Side-chain swaps in an antibody against a FlgD/Vpr Ig-like domain

An arginine, long and positively charged, sits between an isoleucine and a serine on one strand of our target, a FlgD/Vpr Ig-like domain-containing protein from a Gemmatimonadota bacterium. The binder is an antibody Fv with a heavy chain (HC) and a light chain (LC). Every structure and binding outcome here is a computer prediction, not a measurement.

Target: MHANAPNPFNAETIISFDLPDAGEARLAVFNLAGQQVAQLIDRPLDAGHHTYRWNARTDDGRPLATGVYLYRLEALGMIRSGKRLLLR

Starting design: VH: QVQLVQSGAEVKKPGSSVKVSCRASGGTFNDNAISWVRQAPGQGLEWMGGIIPVFGSTHYAQKFQGRVTITADASTSTAYMELSSLRSEDTAVYYCARSRDADEDEGFVDEYLFAYWGQGTLVTVSS VL: AIRMTQSPSSVSASVGDRVTITCRASQSISSWLAWYQQKPGKAPKLLIYSASTLQSGVPSRFSGSGSGTDFTLTISSLQPEDFATYYCQQQLSYEVTFGPGTKVDIK

Computed backbone of the complex, before any changes:
């Protein structure tokens, strides 16, 4: 039984979060070596619910390999993270 | 099971430094923030700072900026907190704490929500 | 930094009592509040996060409510193992701050 296994995705995933107030937000994706592979959001966002569809590609459009990736959301002084398993 | 095991109690003189270790086991080390929280005798909890090991990124409470250094060694699954220029008011129990893992359906977890705690390390600063 | 206060500072109660503890933030923190229990000589234990979500393994007699600046921890029927100090923590800012604590003692 693998209680801590990350949820898998194939080629696209939906990343959702809520902001209690408007402010600057940064959402980036990292490999397990800590290298940033994509920057998905780096701009002001309104308060409320946000949804971003990510296509599992680097910022220059290259597809990412199968593996576990870390998502880091920084907004309003918050730091939150998640992880997902990409399956090719 | 995630476990955090800290180094033993220390007695220090004013003006010196202390370095407390926190060894993690039973889970992944790199992915979750490790924070340091202290508690002076009879007092409340005071967050000092934290590190997310895979990124090496640190955040410190303003009160401790310049006196505290938090590091991590992924090869030993150990985080460290070093507090310099010790004073008698630094006498406290020092805890390491780790963020909660995401549930299967959660997108994000708060890196500064402390689900796992070490046993605490008493640091006594006396002249 | 977001300042947190708690009330009362202590309460004397008997087994079976309903105990209510409040926490107030110096600015709105939406629902981003956690509660911890600490017994003497022990590390804190996470009870509730996001104002009302019970941490796994925490008995259902514990509940949390509130949003904005005012939050409440309730123990519906106090048990002998619940005599402890309770702390709130804001989850909004990375510069983590705790409330000063509320001690729940035997009457």
């Amino acid at each position: 039984m693998h209680a801590n296994a990350p949820n898998p995705f194939n080629a696209e995933t939906i990343i959702s979060f809520d902001l209690p107030d408007a402010g600057e937000a940064r959402l980036a994706v990292f490999n397990l070596a800590g290298q940033q592979v994509a920057q998905l959001i780096d701009r002001p966002l309104d308060a409320g619910h946000h949804t971003y569809r990510w296509n599992a590609r680097t910022d220059d459009g290259r597809p990412l390999a199968t593996g576990v990736y870390l998502y880091r959301l920084e907004a309003l002084g918050m730091i939150r993270s998640g992880k997902r398993l990409l399956l090719r | 099971q995630v476990q955090l095991v800290q180094s033993g109690a220390e007695v220090k003189k004013p003006g010196s430094s202390v370095k407390v270790s926190c060894r993690a086991s039973g889970g992944t080390f790199n992915d979750n923030a490790i924070s340091w929280v202290r508690q002076a005798p009879g007092q409340g909890l005071e967050w000092m700072g934290g590190i997310i090991p895979v990124f090496g990124s640190t955040h410190y409470a303003q009160k401790f900026q310049g006196r505290v250094t938090i590091t991590a060694d992924a090869s030993t699954s150990t985080a460290y907190m070093e507090l310099s220029s010790l004073r008698s008011e630094d006498t406290a129990v020092y805890y390491c704490a780790r963020s909660r893992d995401a549930d299967e359906d959660e997108g994000f977890v708060d890196e500064y929500l402390f689900a796992y705690w070490g046993q605490g390390t008493l640091v006594t600063v006396s002249s | 930094a977001i300042r947190m206060t708690q009330s009362p500072s202590s309460v004397s109660a008997s087994v079976g009592d309903r105990v209510t503890i409040t926490c107030r933030a110096s600015q709105s923190i939406s629902s981003w509040l956690a509660w911890y229990q600490q017994k003497p000589g022990k590390a804190p234990k996470l009870l509730i996060y996001s104002a009302s979500t019970l941490q796994s393994g925490v008995p259902s007699r514990f509940s949390g409510s509130g949003s904005g600046t005012d939050f409440t921890l309730t123990i519906s029927s106090l048990q002998p193992e619940d005599f402890a100090t309770y702390y709130c923590q804001q989850q909004l800012s990375y510069e983590v701050t705790f409330g000063p604590g509320t001690k729940v003692d035997i009457k």

Numbering is sequential along each chain, and residues marked HC or LC are the antibody's. Each variant is built on and compared with the reference, the best design so far. That begins as the starting design, which the model cannot place on the target with confidence.

True or false: HC V54A costs the binder some predicted binding.

Result: True, predicted binding falls. The swap trims a CDR-H2 valine to alanine. Neither version settles into a reliable pose, so no contact can explain the loss, and the valine stays.

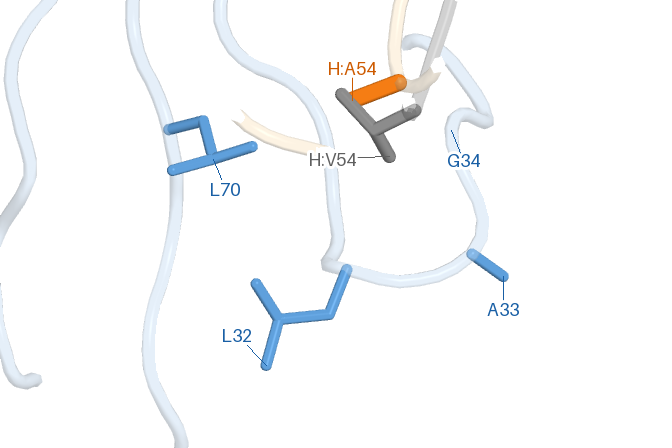
HC V54A near target L32, A33, G34 and L70, with the old side chain in gray, the new one in orange and target residues in blue. Dashes in these pictures mark polar contacts in a single prediction; some don't hold up in repeat predictions, and the text doesn't count them.

Is predicted binding worse or better with HC V109H?

Result: Neither; it is about the same. Histidine puts a polar ring in place of a small branched side chain in CDR-H3. With the pose still uncertain, this says little about what the position prefers. The reference is unchanged.

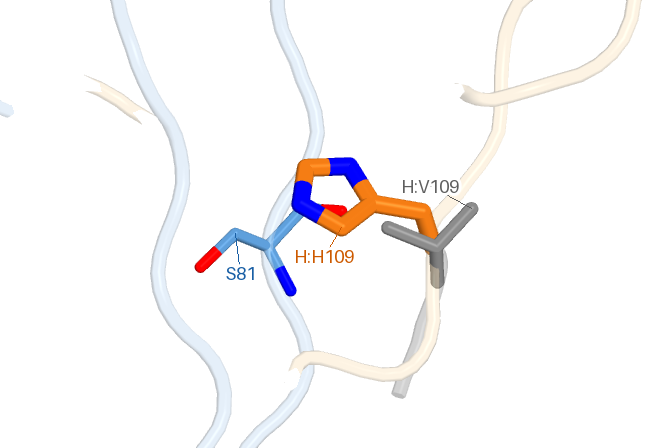
HC V109H beside target S81.

Does HC A102L help, hurt or do nothing?

Result: It helps, with a large predicted gain. The antibody now takes a definite pose, with this CDR-H3 leucine resting against target S81 and K83. Lysine has a long hydrocarbon stem beneath its charge, and leucine plausibly reaches it where alanine falls short. This variant becomes the reference.

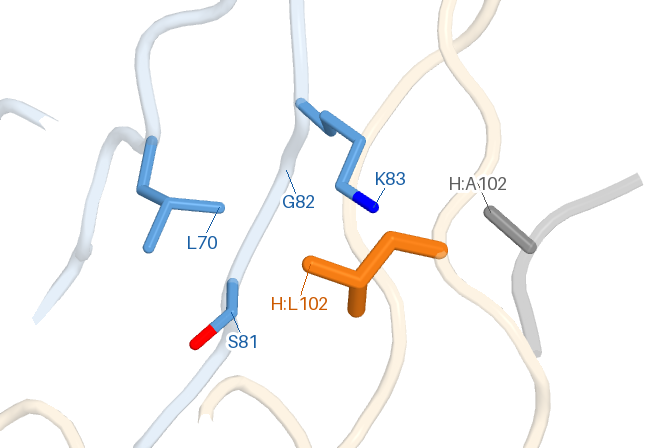
HC A102L with target L70, S81, G82 and K83.

What would you expect from HC E111W + LC S30D?

Result: Far weaker predicted binding. In the reference, HC E111 in CDR-H3 pairs its backbone with that of target I79, lies against I79 and S81, and hydrogen-bonds to S81. LC S30 in CDR-L1 touches target P20. After the swaps, no dependable pose remains. Tryptophan may be too bulky beside the strand, or aspartate may be unwelcome beside the proline, but this variant cannot tell us which. Both are dropped.

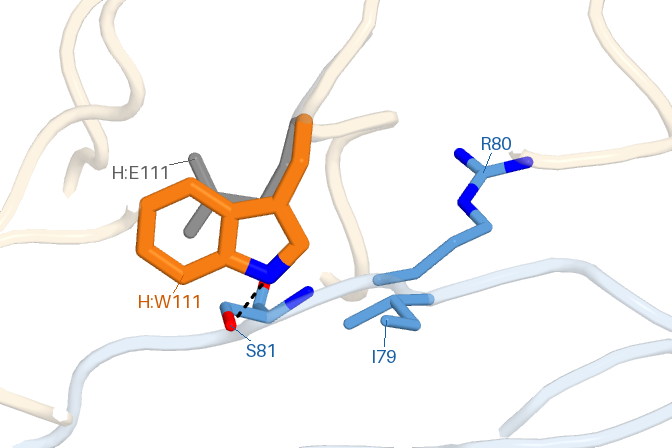
HC E111W with target I79, R80 and S81.

True or false: HC E106D weakens predicted binding.

Result: False; it holds about level. The shorter acid keeps this CDR-H3 position's backbone hydrogen bond to target R84, and it also touches and hydrogen-bonds to target N7. The extra contact brings no clear benefit, so the reference keeps its glutamate.

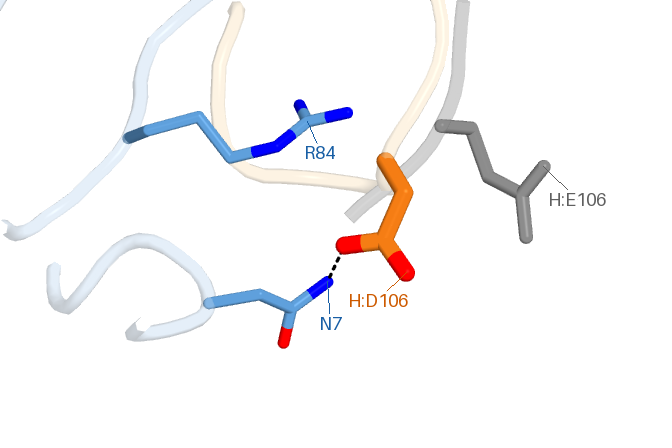
HC E106D with target N7 and R84.

Does the modelled binding get worse or better with HC I52R?

Result: Worse. The CDR-H2 isoleucine only grazes target I79, whereas arginine brings a positive charge close to target R72. Repulsion is a likely cause, and the disturbance seems to spread: HC H59 and HC E111 both come away from I79, and the backbone bond from HC E111 goes too. The isoleucine stays.

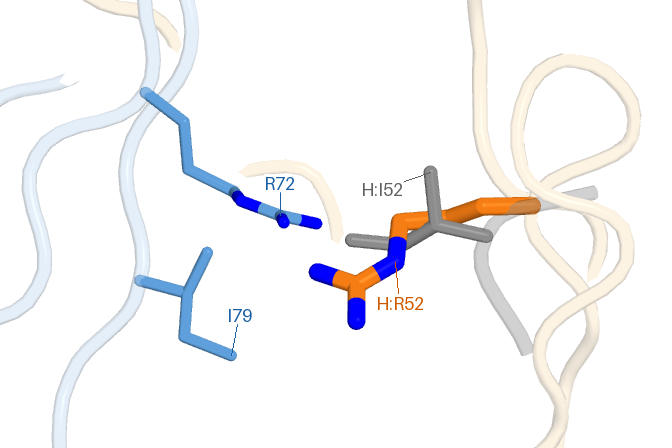
HC I52R with target R72 and I79.

How would you rate HC D105Y + E106H: helpful, harmful or neutral?

Result: Harmful to predicted binding. Two CDR-H3 acids give way to rings. HC 105 has no lasting contact as either residue, and HC 106 loses its backbone bond to target R84. HC L102 gains a contact with target G82, apparently too little to compensate. The lost bond or a change in loop shape could be responsible, and neither swap is kept.

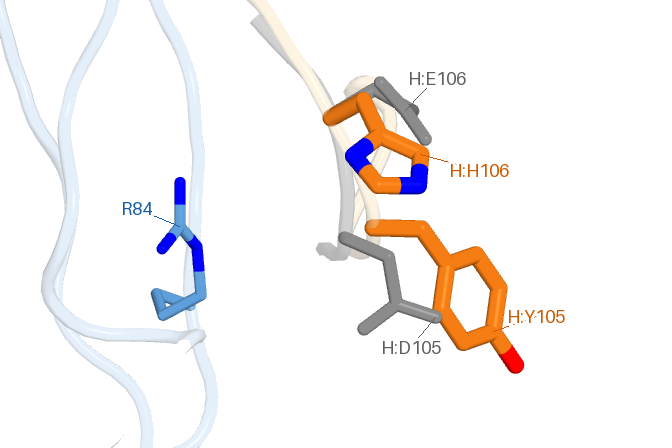
HC D105Y + E106H near target R84.

What, if anything, should HC E111N do to binding?

Result: Probably nothing, as the prediction hardly moves. Asparagine preserves the backbone pairing with target I79 and the hydrogen bond to S81, while its packing shifts from I79 and S81 to I79 and R80. This suggests that the position can do without a negative charge as long as those bonds survive. The reference stands.

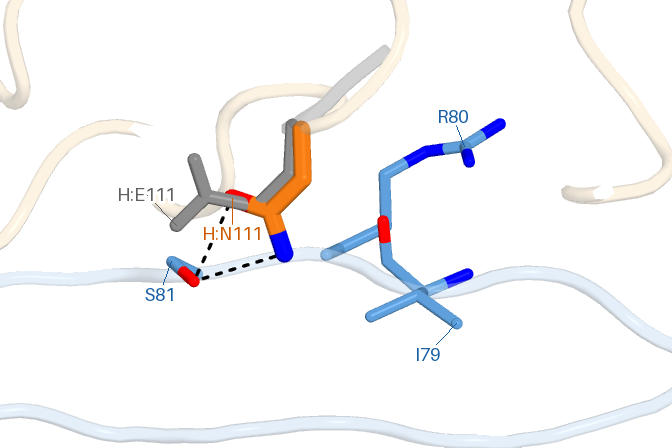
HC E111N with target I79, R80 and S81.

True or false: HC F108Q + LC S93N gives up some predicted binding.

Result: True. HC F108 in CDR-H3 nestles among target I15, F17, L27, Y71, L73, R80 and S81, a largely hydrophobic pocket. Glutamine holds on to only Y71 and R80, though it adds a hydrogen bond to the backbone of target S16. In CDR-L3, LC N93 sits more firmly against target G77 than serine does, while LC L92 loses its packing with target M78. The underfilled pocket is the likeliest culprit, although the swaps are not tested separately. Both are discarded.

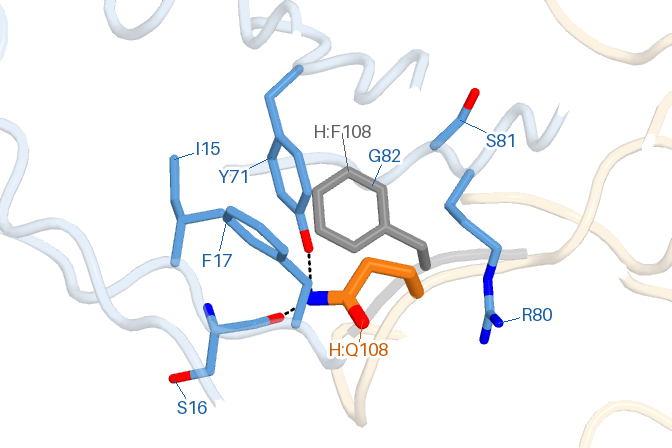
HC F108Q with target I15, S16, F17, Y71, R80, S81 and G82.

Is the prediction worse or better with HC Y112R?

Result: Worse. The CDR-H3 tyrosine leans on target I79, which arginine merely brushes. HC H59 also leaves I79, and LC Q91 loses a backbone bond to target R80. New contacts appear, from HC V54 to target L32, HC L102 to target G82 and LC Y94 to target E74, yet the balance is unfavorable. A flat ring probably covers isoleucine better than a flexible, charged chain does, and the tyrosine stays.

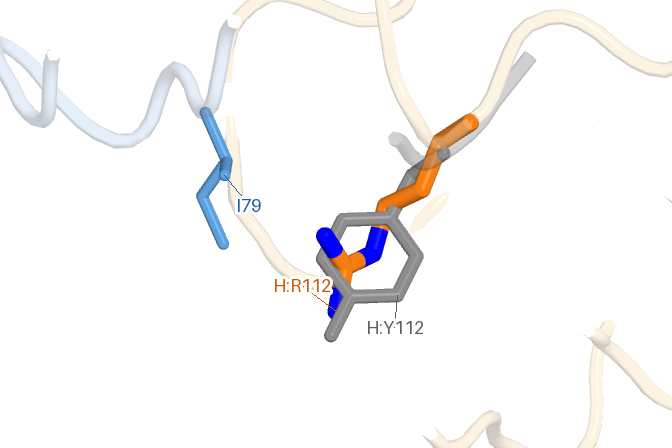
HC Y112R beside target I79.

Does HC D103Y help, hurt or leave things alone?

Result: It hurts predicted binding. Both aspartate and tyrosine make only glancing contact with target K83 from this CDR-H3 position, so the contacts do not explain the drop. Removing a negative charge near a lysine is one possible reason. The aspartate stays.

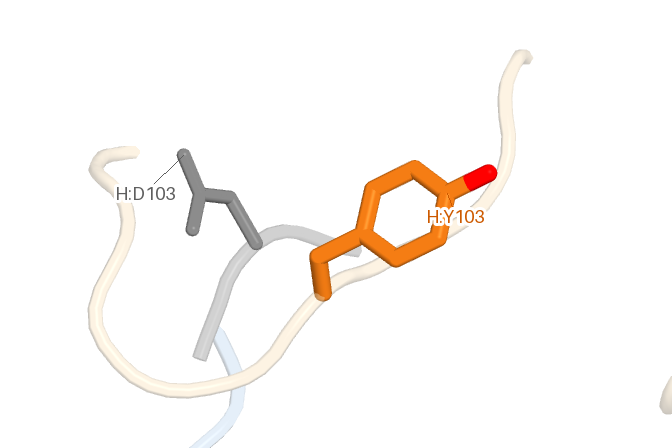
HC D103Y, with no target residue close enough to be drawn.

What would you expect HC E106I + E111H to do?

Result: Probably strengthen binding, according to the model. HC I106 gives up the backbone bond to target R84 and just skims target A3 and R84. HC H111 keeps the backbone pairing with target I79 and the hydrogen bond to S81, and its ring now lies against R80 as well as I79 and S81. That broader fit is an appealing explanation, but neither swap can take the credit alone. The gain also shows that the R84 bond is dispensable here. Both swaps enter the new reference.

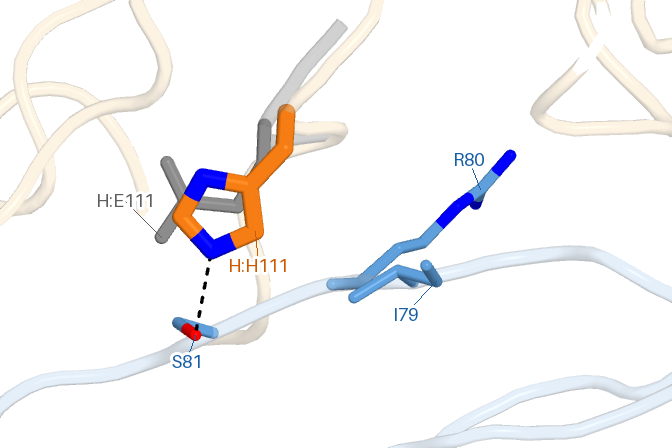
HC E111H with target I79, R80 and S81.

True or false: HC V54L + LC Y94W lowers predicted binding.

Result: True, it drops. HC V54 rests on target L70, but the longer leucine moves over to the loop residues A33 and G34, while HC D31 and HC L102 pick up contact with L70. In CDR-L3, tryptophan does what tyrosine does, pairing backbones with target G77 and lying against G77 and I79. The visible change is around HC 54, which makes it the stronger suspect without clearing the other swap. Neither is kept.

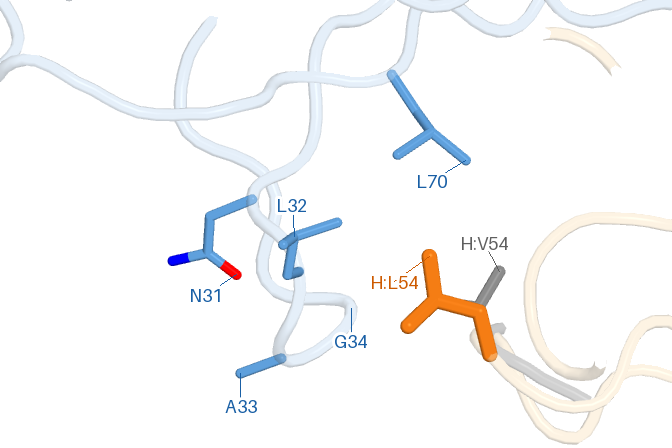
HC V54L with target N31, L32, A33, G34 and L70.

Is modelled binding worse or better with HC V109I?

Result: Far worse. The backbone pairing with target S81 survives, but the neighbors suffer. HC F108 loses target I15 and L27, and HC L102 loses S81, while HC G107 gains a backbone bond to target Y71. One extra carbon may be enough to shift the loop and partly unseat the phenylalanine. Histidine is neutral at this position earlier, but in a design with no settled pose to disturb. The valine stays.

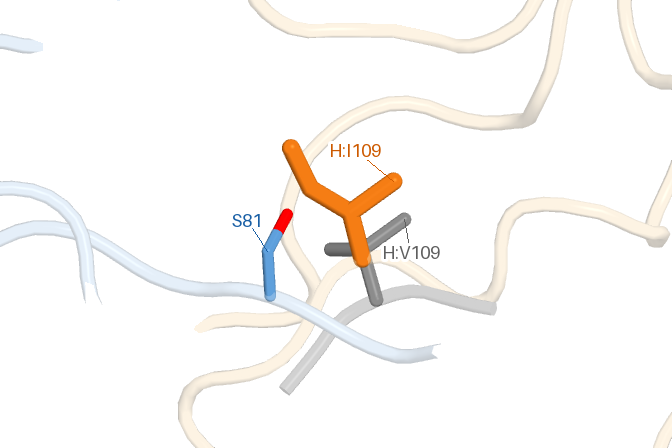
HC V109I beside target S81.

How does HC H59L + D103N rate: help, harm or no change?

Result: Harm, in the prediction. HC H59 in CDR-H2 sits against target I79, and leucine scarcely reaches it. LC Y94 loses I79 too, and LC L92 slides from target M78 to L76. At HC 103, aspartate lightly touches target H2 and K83, and asparagine only K83. Thinner cover over I79 could explain the loss, as could the missing charge, which would fit the HC D103Y outcome. The reference keeps both original residues.

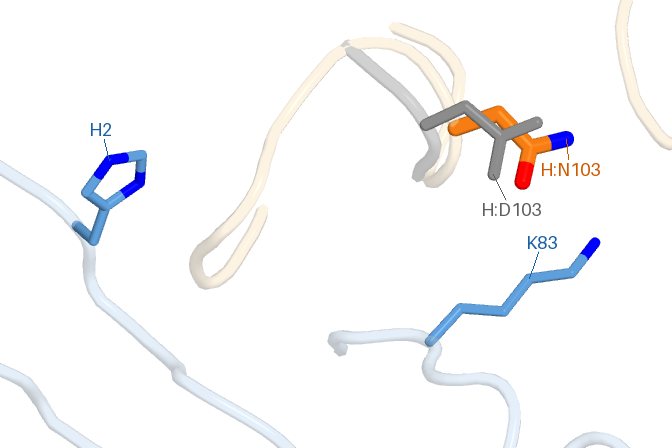
HC D103N with target H2 and K83.

What effect, if any, would you expect from HC F108W?

Result: Weaker predicted binding. Tryptophan keeps most of the pocket contacts and hydrogen-bonds to the backbone of target S16, but it loses L27. HC L102 trades target S81 and K83 for G82, HC F55 gains S81, and HC H111 loses its backbone pairing with target I79. The larger ring seems to fit only by pulling the loop out of place. As with glutamine, a bond to S16 does not rescue the variant, and the phenylalanine stays.

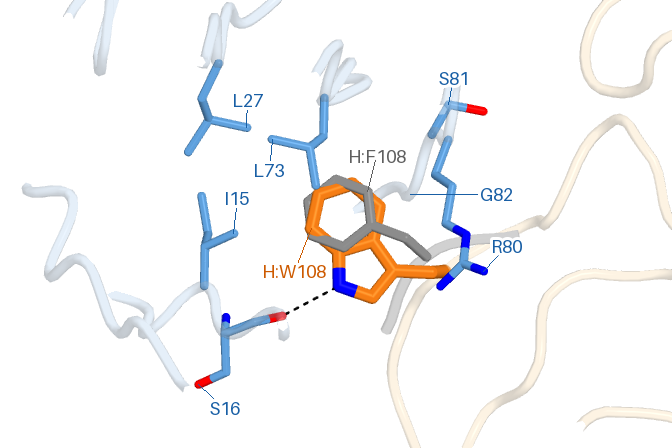
HC F108W with target I15, S16, L27, L73, R80, S81 and G82.

True or false: HC D31E costs some predicted binding.

Result: False; predicted binding improves. The CDR-H1 aspartate already forms a salt bridge with target K83. Glutamate keeps it and also settles against K83 and L70, probably because its extra methylene adds reach and a little nonpolar surface. The swap is kept.

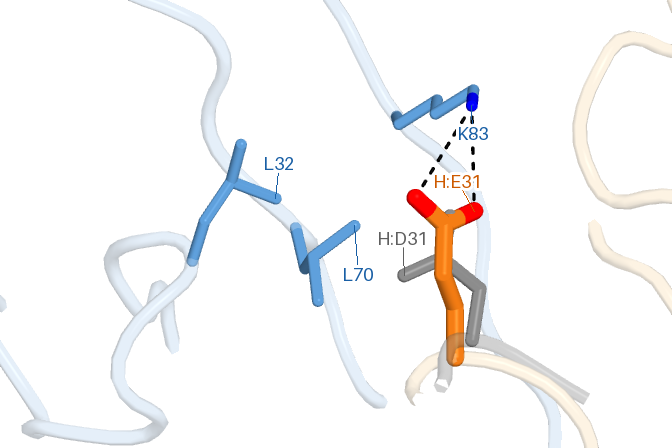
HC D31E with target L32, L70 and K83.

That makes the best design overall HC D31E + A102L + E106I + E111H. Its predicted binding is far better than the start's, although the modelled interface is only moderately confident.

Final design: VH: QVQLVQSGAEVKKPGSSVKVSCRASGGTFNENAISWVRQAPGQGLEWMGGIIPVFGSTHYAQKFQGRVTITADASTSTAYMELSSLRSEDTAVYYCARSRDLDEDIGFVDHYLFAYWGQGTLVTVSS VL: AIRMTQSPSSVSASVGDRVTITCRASQSISSWLAWYQQKPGKAPKLLIYSASTLQSGVPSRFSGSGSGTDFTLTISSLQPEDFATYYCQQQLSYEVTFGPGTKVDIK

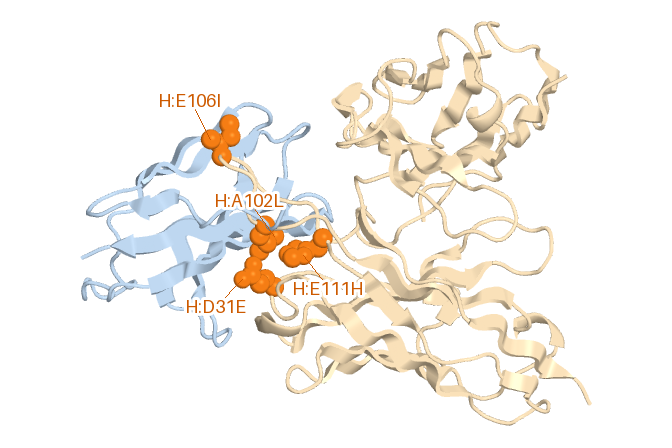
The whole final complex, with the target in pale blue, the binder in pale orange and the side chains that differ from the start as orange spheres.

So what does this target want? The predictions favor a binder that follows its G77 to K83 stretch backbone to backbone, with HC V109 bonded to target S81, HC H111 to I79, LC L92 to M78 and LC Y94 to G77. They favor valine at HC 109 and a medium-sized polar residue at HC 111 that can hydrogen-bond to S81. Next door, phenylalanine at HC 108 is the best fit tried for the pocket lined by target I15, F17, L27, Y71 and L73.

Exposed hydrophobic residues are best kept covered: target I79 by the rings of HC H59, HC H111, HC Y112 and LC Y94, and target L70 by HC V54, HC F55 and HC E31. The basic residues take a mix of packing and opposite charge. Target K83 has HC L102 against it and salt bridges from HC E31 and HC D103, while R80, the arginine we began with, meets LC W32 and forms a salt bridge with HC D110.

The predictions argue against arginine at HC 52 or 112, extra bulk at HC 108 or 109, and giving up the acid at HC 103. New contacts at the edges tend not to pay when they come at the expense of the pocket or the hold on target I79.